Nanobody substitutions against a clostridial putative nucleotidyltransferase

The target is a putative nucleotidyltransferase from Clostridia, possibly a single domain of the full protein. Its site combines a helical face bearing aromatic and charged side chains, a neighboring strand edge with two aspartates close by, and flanking loops.

Target sequence: MNYLSILKEFFKDRGDIIMAFLFGSVAKGKSMKESDIDIAVYFKKYDEKLVFKTWNDLEDLLKKDVDLVVLNIANATIAWEALRGKKIVVNDENFYLNYMLEVSREAEDFREVILDIYKMRQERRKINA

Starting nanobody sequence: EVQLVESGGGLVQPGGSLRLSCAASGFTFKSYGAYWVRQAPGKGLEWVSEIESKTGTTKYPDSVKGRFTISRDNAKNTLYLQMNSLRPEDTAVYYCAKLFIKKNGIVRAYRGQGTLVTVSS

Predicted complex (target, then binder):
């Protein structure tokens, strides 16, 4: 089953989300057992009713257990894992890029990009030292 | 193991009342918001009540507001839906639902098997 193609169709024309990703073992092509399907979604407006309906519809569609990550409230560790996965949809490219920078700022593995920004801020703050 | 078991459904005349119960187990009941949803024959799921975990705030759509009351008894791990002034259009299978949002952002949701409410003369 090609989950990415199915998910792209499901999320097609979803005006209530900013972006969605397929990640985890299914995205890496290593899912063979009863593995859950890991899907991350950033909603335009966080609403638990919308989250529940999205989860319910995904499980009905895929006939598998779905681990849904709500990027609106996710910590940086799981958000970064999701962002390294496969894009299902990105409806706002600027939002996506800013979110990726924010998440990478909290992850030490990607500090080179963030350090350039912080170096500029540290230069402005040298007077306080 | 998370389990949700609905009960209290049945046949009732228009204008009547029923109280539904949802027995919850396998999780810390107090810590989570809870919902009642319903599904009429041939229709999609409809939210009919919500109770928030932190505030205890309840919410209802206009279709049931003033007639339905959600409540919870944390000592008994039980969610209730008091349904008054029932109408034929309230006929549906009623489910309690839980949305588990972990602090890392992972969501898993559950609903029970449902309990049938029939409102008919």

Numbering is sequential along each chain. All structures and outcomes here are computed, so they are plausible estimates rather than measurements.

In the starting model, the binder's CDR3 makes backbone hydrogen bonds to target Leu68, Val70 and Asn75 and covers target Val51, Phe52 and Trp55. CDR1, CDR2 and framework residues add contacts along the helix. Each variant is made from and compared with the incumbent, the best design so far.

Variant 1. Ile106Arg replaces a CDR3 residue that rests against target Ile78. Predicted affinity is higher, and the substitution is carried forward. The arginine keeps that contact, packs against target Asp67 and Val69, and forms salt bridges with Asp38 and Asp67. It probably suits this mixed surface because its aliphatic stem provides packing while its positive tip reaches the acidic pair.

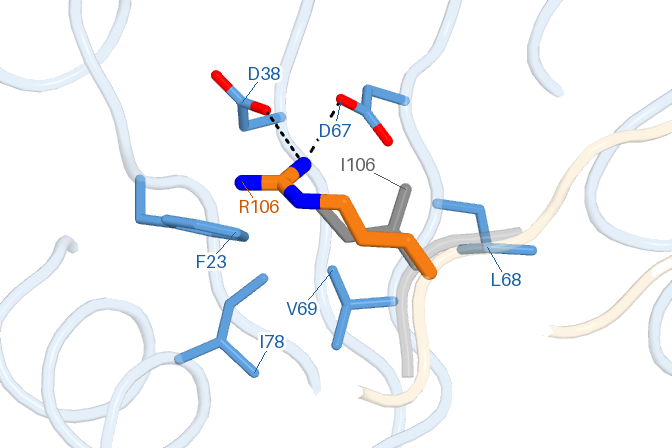
Ile106Arg, with the old side chain in gray, the new one in orange, and target residues including Asp38, Asp67 and Ile78 in blue. In every panel, a dashed line is a polar contact in that particular model; the discussion ignores those that don't recur across predictions.

Variant 2. Leu99Ile alters a CDR3 residue touching target Glu48, Val51 and Phe52. The variant is predicted to bind more tightly and becomes the incumbent. In this model Ile99 retains Val51 and Phe52, binder Ile101 gains target Val51 and Val70, and binder Arg106 loses target Val69. Moving the branch nearer the backbone may let the neighboring hydrophobic side chains fit together better.

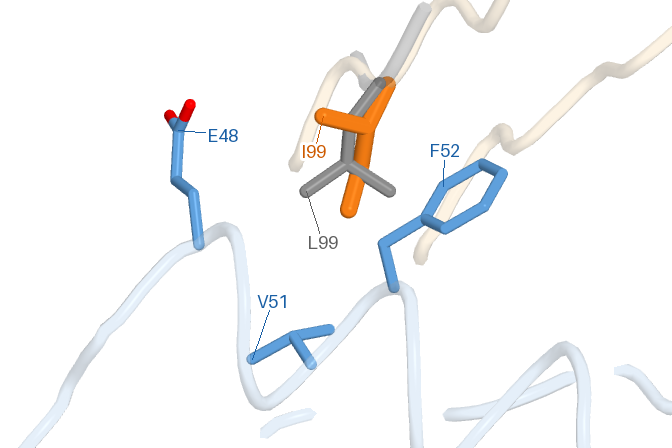
Leu99Ile beside target Glu48, Val51 and Phe52.

Variant 3. Arg106Tyr exchanges the arginine that pairs with target Asp38 and Asp67 and touches Ile78. The substitution is computed to be unfavorable, so arginine stays. Tyrosine lies against target Asp67, Val69 and Ile78 but forms no salt bridges, suggesting that packing alone cannot replace the complementary charge.

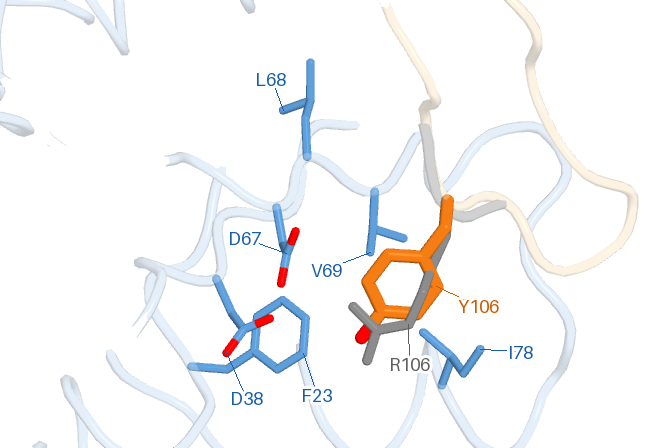
Arg106Tyr with target Asp38, Asp67, Val69 and Ile78.

Variant 4. Lys103Ser shortens a CDR3 residue that only grazes target Ile73 and Asn75. Predicted affinity is essentially unchanged, and the incumbent stands. Serine still brushes Ile73, and the lysine's length and charge appear to contribute little.

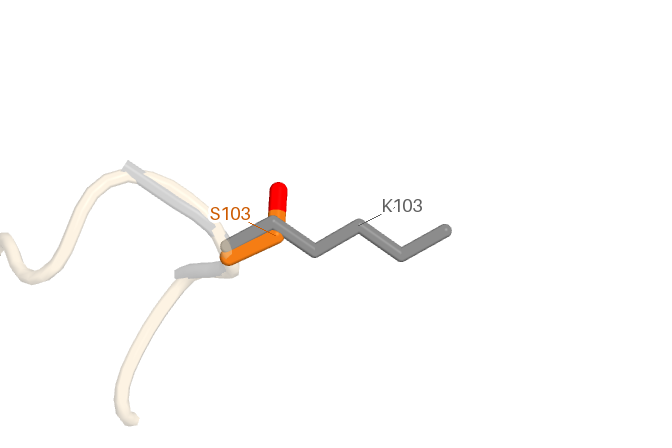
Lys103Ser, with no target residue near enough to draw.

Variant 5. Asn104Asp introduces a negative charge where the CDR3 backbone hydrogen bonds to that of target Asn75. The substitution is computed to be neutral and is not kept. Aspartate makes the same bond, as is reasonable for an interaction between main-chain atoms.

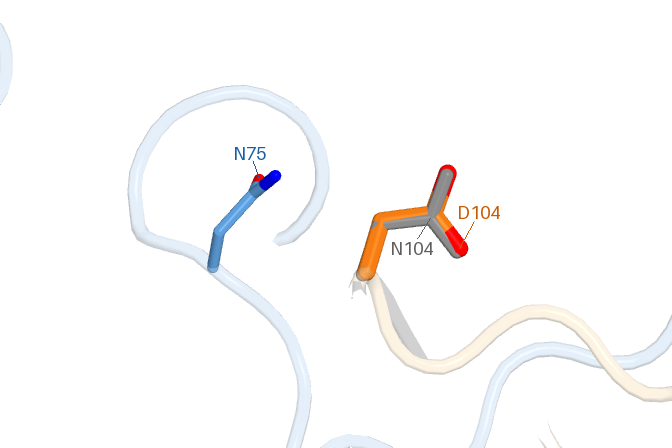
Asn104Asp next to target Asn75.

Variant 6. Phe29Ser changes a CDR1 residue with no consistent target contact. Predicted affinity is higher, making this the new incumbent. Serine also lacks a steady contact, but binder framework residue Arg111 now packs against target Phe52 and Trp55, while binder Glu50 comes close to the like-charged target Glu48. An indirect shift in the binder's shape or pose may be responsible, though the contacts do not establish how.

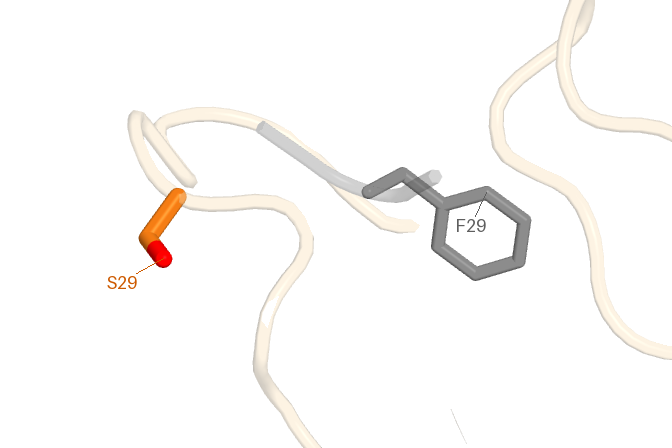
Phe29Ser, with the old binder superimposed on the new pose and no target residue close enough to show.

Variant 7. Asn104Thr places a small branched side chain at the backbone link to target Asn75. The variant is predicted to bind about as tightly as the incumbent, which is retained. The link persists, while contacts from binder Val37 to target Phe52 and binder Arg111 to target Trp55 drop out, apparently at little cost.

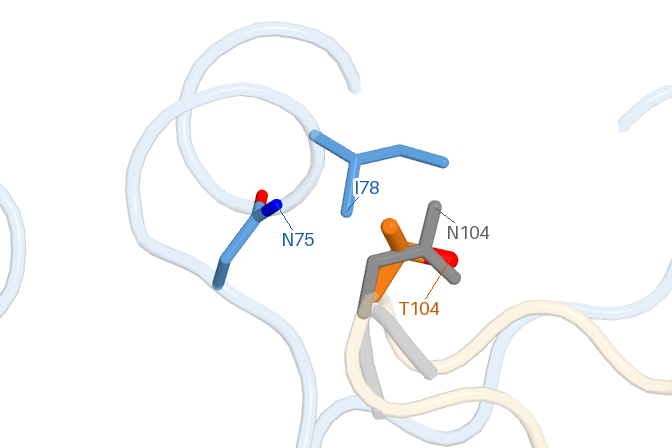
Asn104Thr near target Asn75 and Ile78.

Variant 8. Gly105Ala adds a methyl group to the CDR3 residue whose backbone bonds to target Val70. Predicted affinity is much lower. Alanine keeps the bond and touches target Val70, Ile73 and Ala74, but binder Asn104 loses its bond to target Asn75. Binder Arg106 trades packing on target Ile78 for Asp67, and binder Arg111 leaves target Trp55. The loop probably needs glycine's small size or backbone freedom to seat properly.

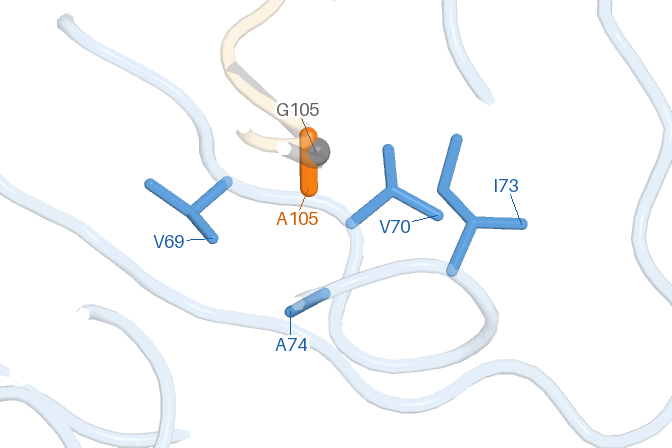
Gly105Ala among target Val69, Val70, Ile73 and Ala74.

Variant 9. Val107Trp enlarges a CDR3 residue that contacts target Val51 and Leu68 and pairs with the Leu68 backbone. The substitution is computed to be strongly unfavorable. No reliable binding arrangement emerges, so the new contacts are unknown, but the indole may be too large for the space between helix and strand.

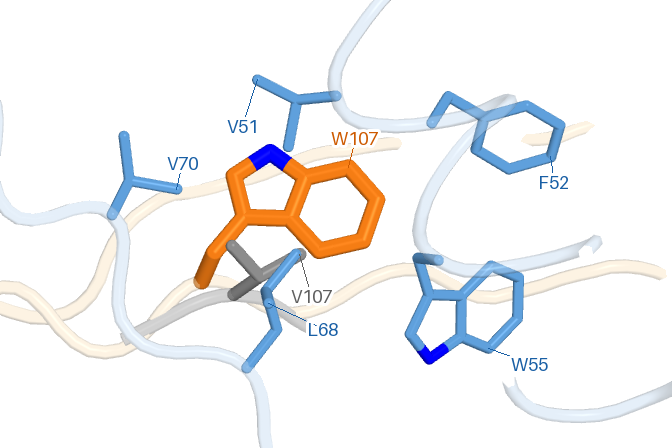
Val107Trp with target Val51, Phe52, Trp55, Leu68 and Val70.

Variant 10. Asn104Phe puts an aromatic ring on the residue bonded to the backbone of target Asn75. This variant is predicted to bind far more weakly, and its placement on the target is uncertain. Since aspartate and threonine are tolerated, the ring's bulk or hydrophobicity is the likely difficulty.

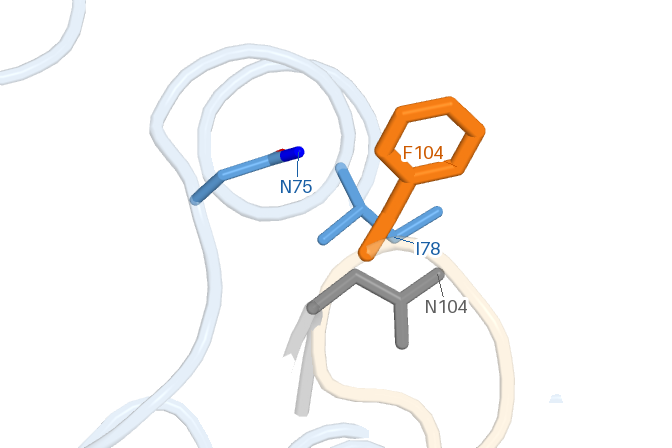
Asn104Phe beside target Asn75 and Ile78.

Variant 11. Ala109Pro changes the CDR3 residue lying against target Phe52 and Trp55. Predicted affinity is far lower. Proline touches both rings, but binder Ile101 loses target Val51 and Val70, and binder Glu50 moves away from target Glu48. Proline's constrained backbone may distort CDR3 beyond the substituted position.

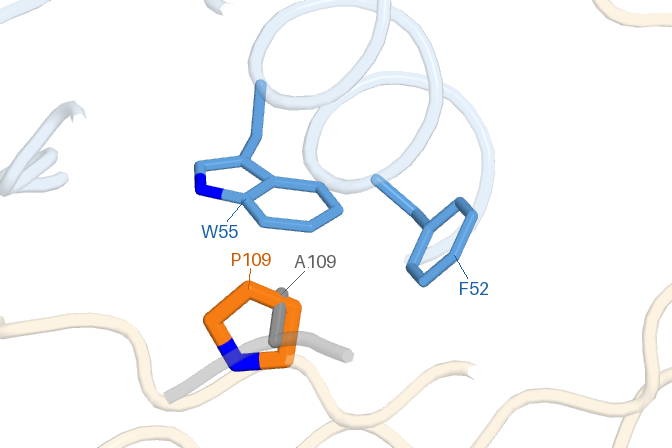
Ala109Pro against target Phe52 and Trp55.

Variant 12. Ile101Met replaces a CDR3 side chain nestled among target Tyr46, Val51, Val70 and Ile73. The computed effect is very unfavorable. Methionine keeps all but Val51, which binder Ile99 also loses. Packing from binder Tyr35 to target Lys49 and binder Arg111 to target Phe52 disappears too. A compact, branched side chain seems to support this cluster better than a long, flexible one.

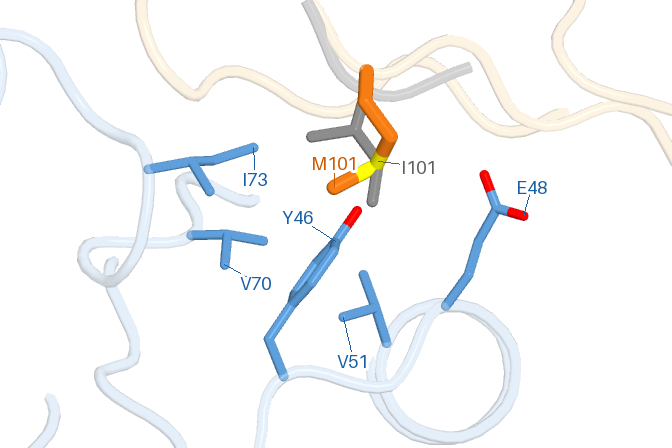
Ile101Met amid target Tyr46, Glu48, Val51, Val70 and Ile73.

Variant 13. Ala109Met lengthens the side chain that meets target Phe52 and Trp55. Much weaker binding is predicted, and the complex cannot be modelled with confidence. There may be little room beside these rings for more than a methyl group, which would also fit the proline result.

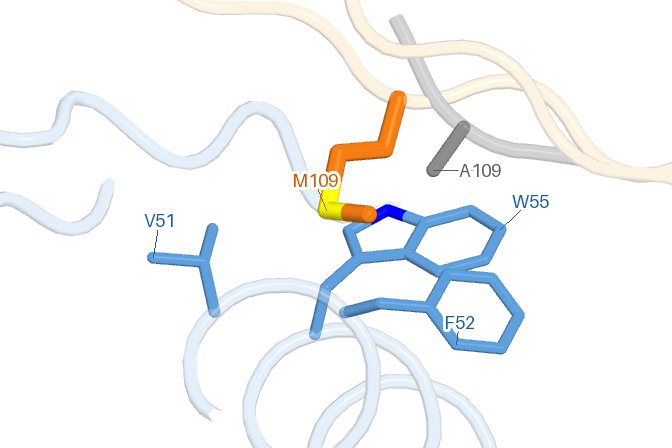
Ala109Met near target Val51, Phe52 and Trp55.

Variant 14. Val107Phe sets a phenyl ring where valine touches target Val51 and Leu68. Predicted affinity is sharply lower. Phenylalanine preserves those contacts and the backbone bond, and also reaches target Phe52 and Trp55. However, binder Ile99 and Ile101 both lose target Val51, and binder Arg111 loses Trp55. As with tryptophan, excess bulk is the probable cause, here displacing neighbors from the target.

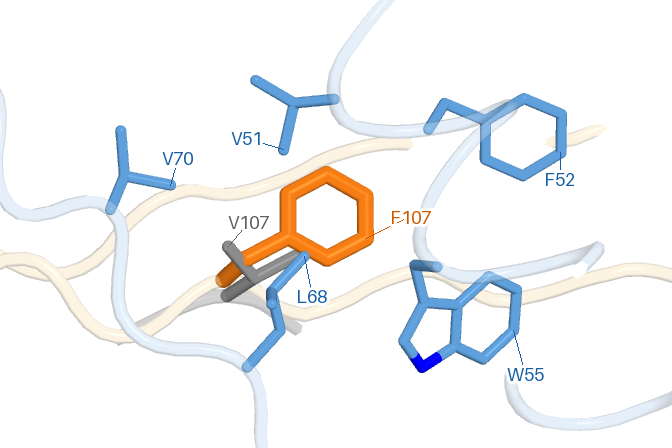
Val107Phe with target Val51, Phe52, Trp55, Leu68 and Val70.

Variant 15. Glu50Trp replaces a CDR2 residue that forms a salt bridge with target Lys49 and sits near target Glu48. The variant is predicted to bind more weakly. Tryptophan packs against Lys49 without pairing its charge, and binder Val37, Leu45 and Arg111 all lose target Phe52. These losses apparently outweigh any relief of repulsion from Glu48.

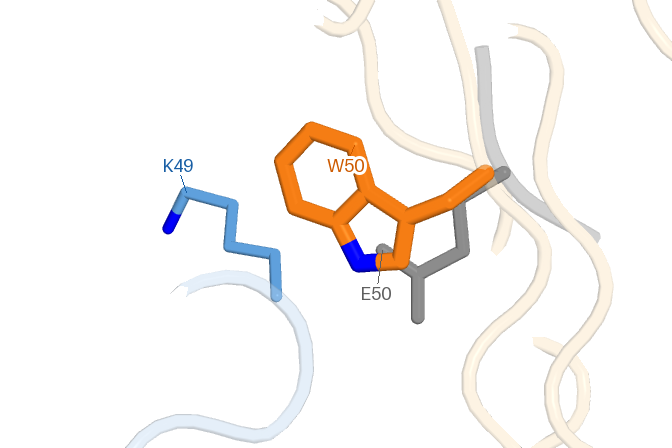
Glu50Trp next to target Lys49.

The best design overall is variant 6, which carries Phe29Ser, Leu99Ile and Ile106Arg. Its predicted affinity is much higher than that of the start, and its interface is modelled with confidence.

Final nanobody sequence: EVQLVESGGGLVQPGGSLRLSCAASGFTSKSYGAYWVRQAPGKGLEWVSEIESKTGTTKYPDSVKGRFTISRDNAKNTLYLQMNSLRPEDTAVYYCAKIFIKKNGRVRAYRGQGTLVTVSS

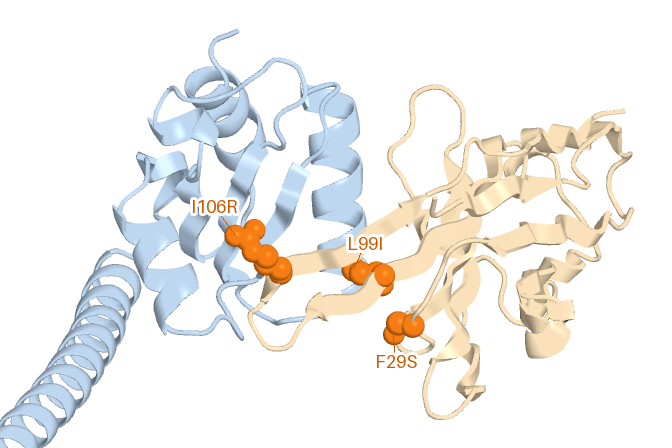
The final complex, with the target in pale blue, the binder in pale orange, and the Phe29Ser, Leu99Ile and Ile106Arg side chains as orange spheres.

For this target, the predictions favor compact hydrophobic side chains over target Val51, Phe52, Trp55 and the adjoining strand: isoleucine at binder positions 99 and 101, valine at 107 and alanine at 109. Binder Val37, Leu45 and Arg111 complete the packing around target Phe52. Backbone bonds from binder positions 104, 105 and 107 align CDR3, with a small polar residue preferred at 104 and glycine at 105. Complementary charges flank this core, with binder Arg106 facing target Asp38 and Asp67, and binder Glu50 facing target Lys49. Serine is favored over phenylalanine at binder position 29, probably indirectly.

In the binder, the predictions argue against aromatic rings at 104 or 107, larger residues at 105 or 109, methionine at 101, and trading the charges at 50 or 106 for aromatic packing. A side chain that gains contacts of its own can still lower predicted affinity when its neighbors lose theirs.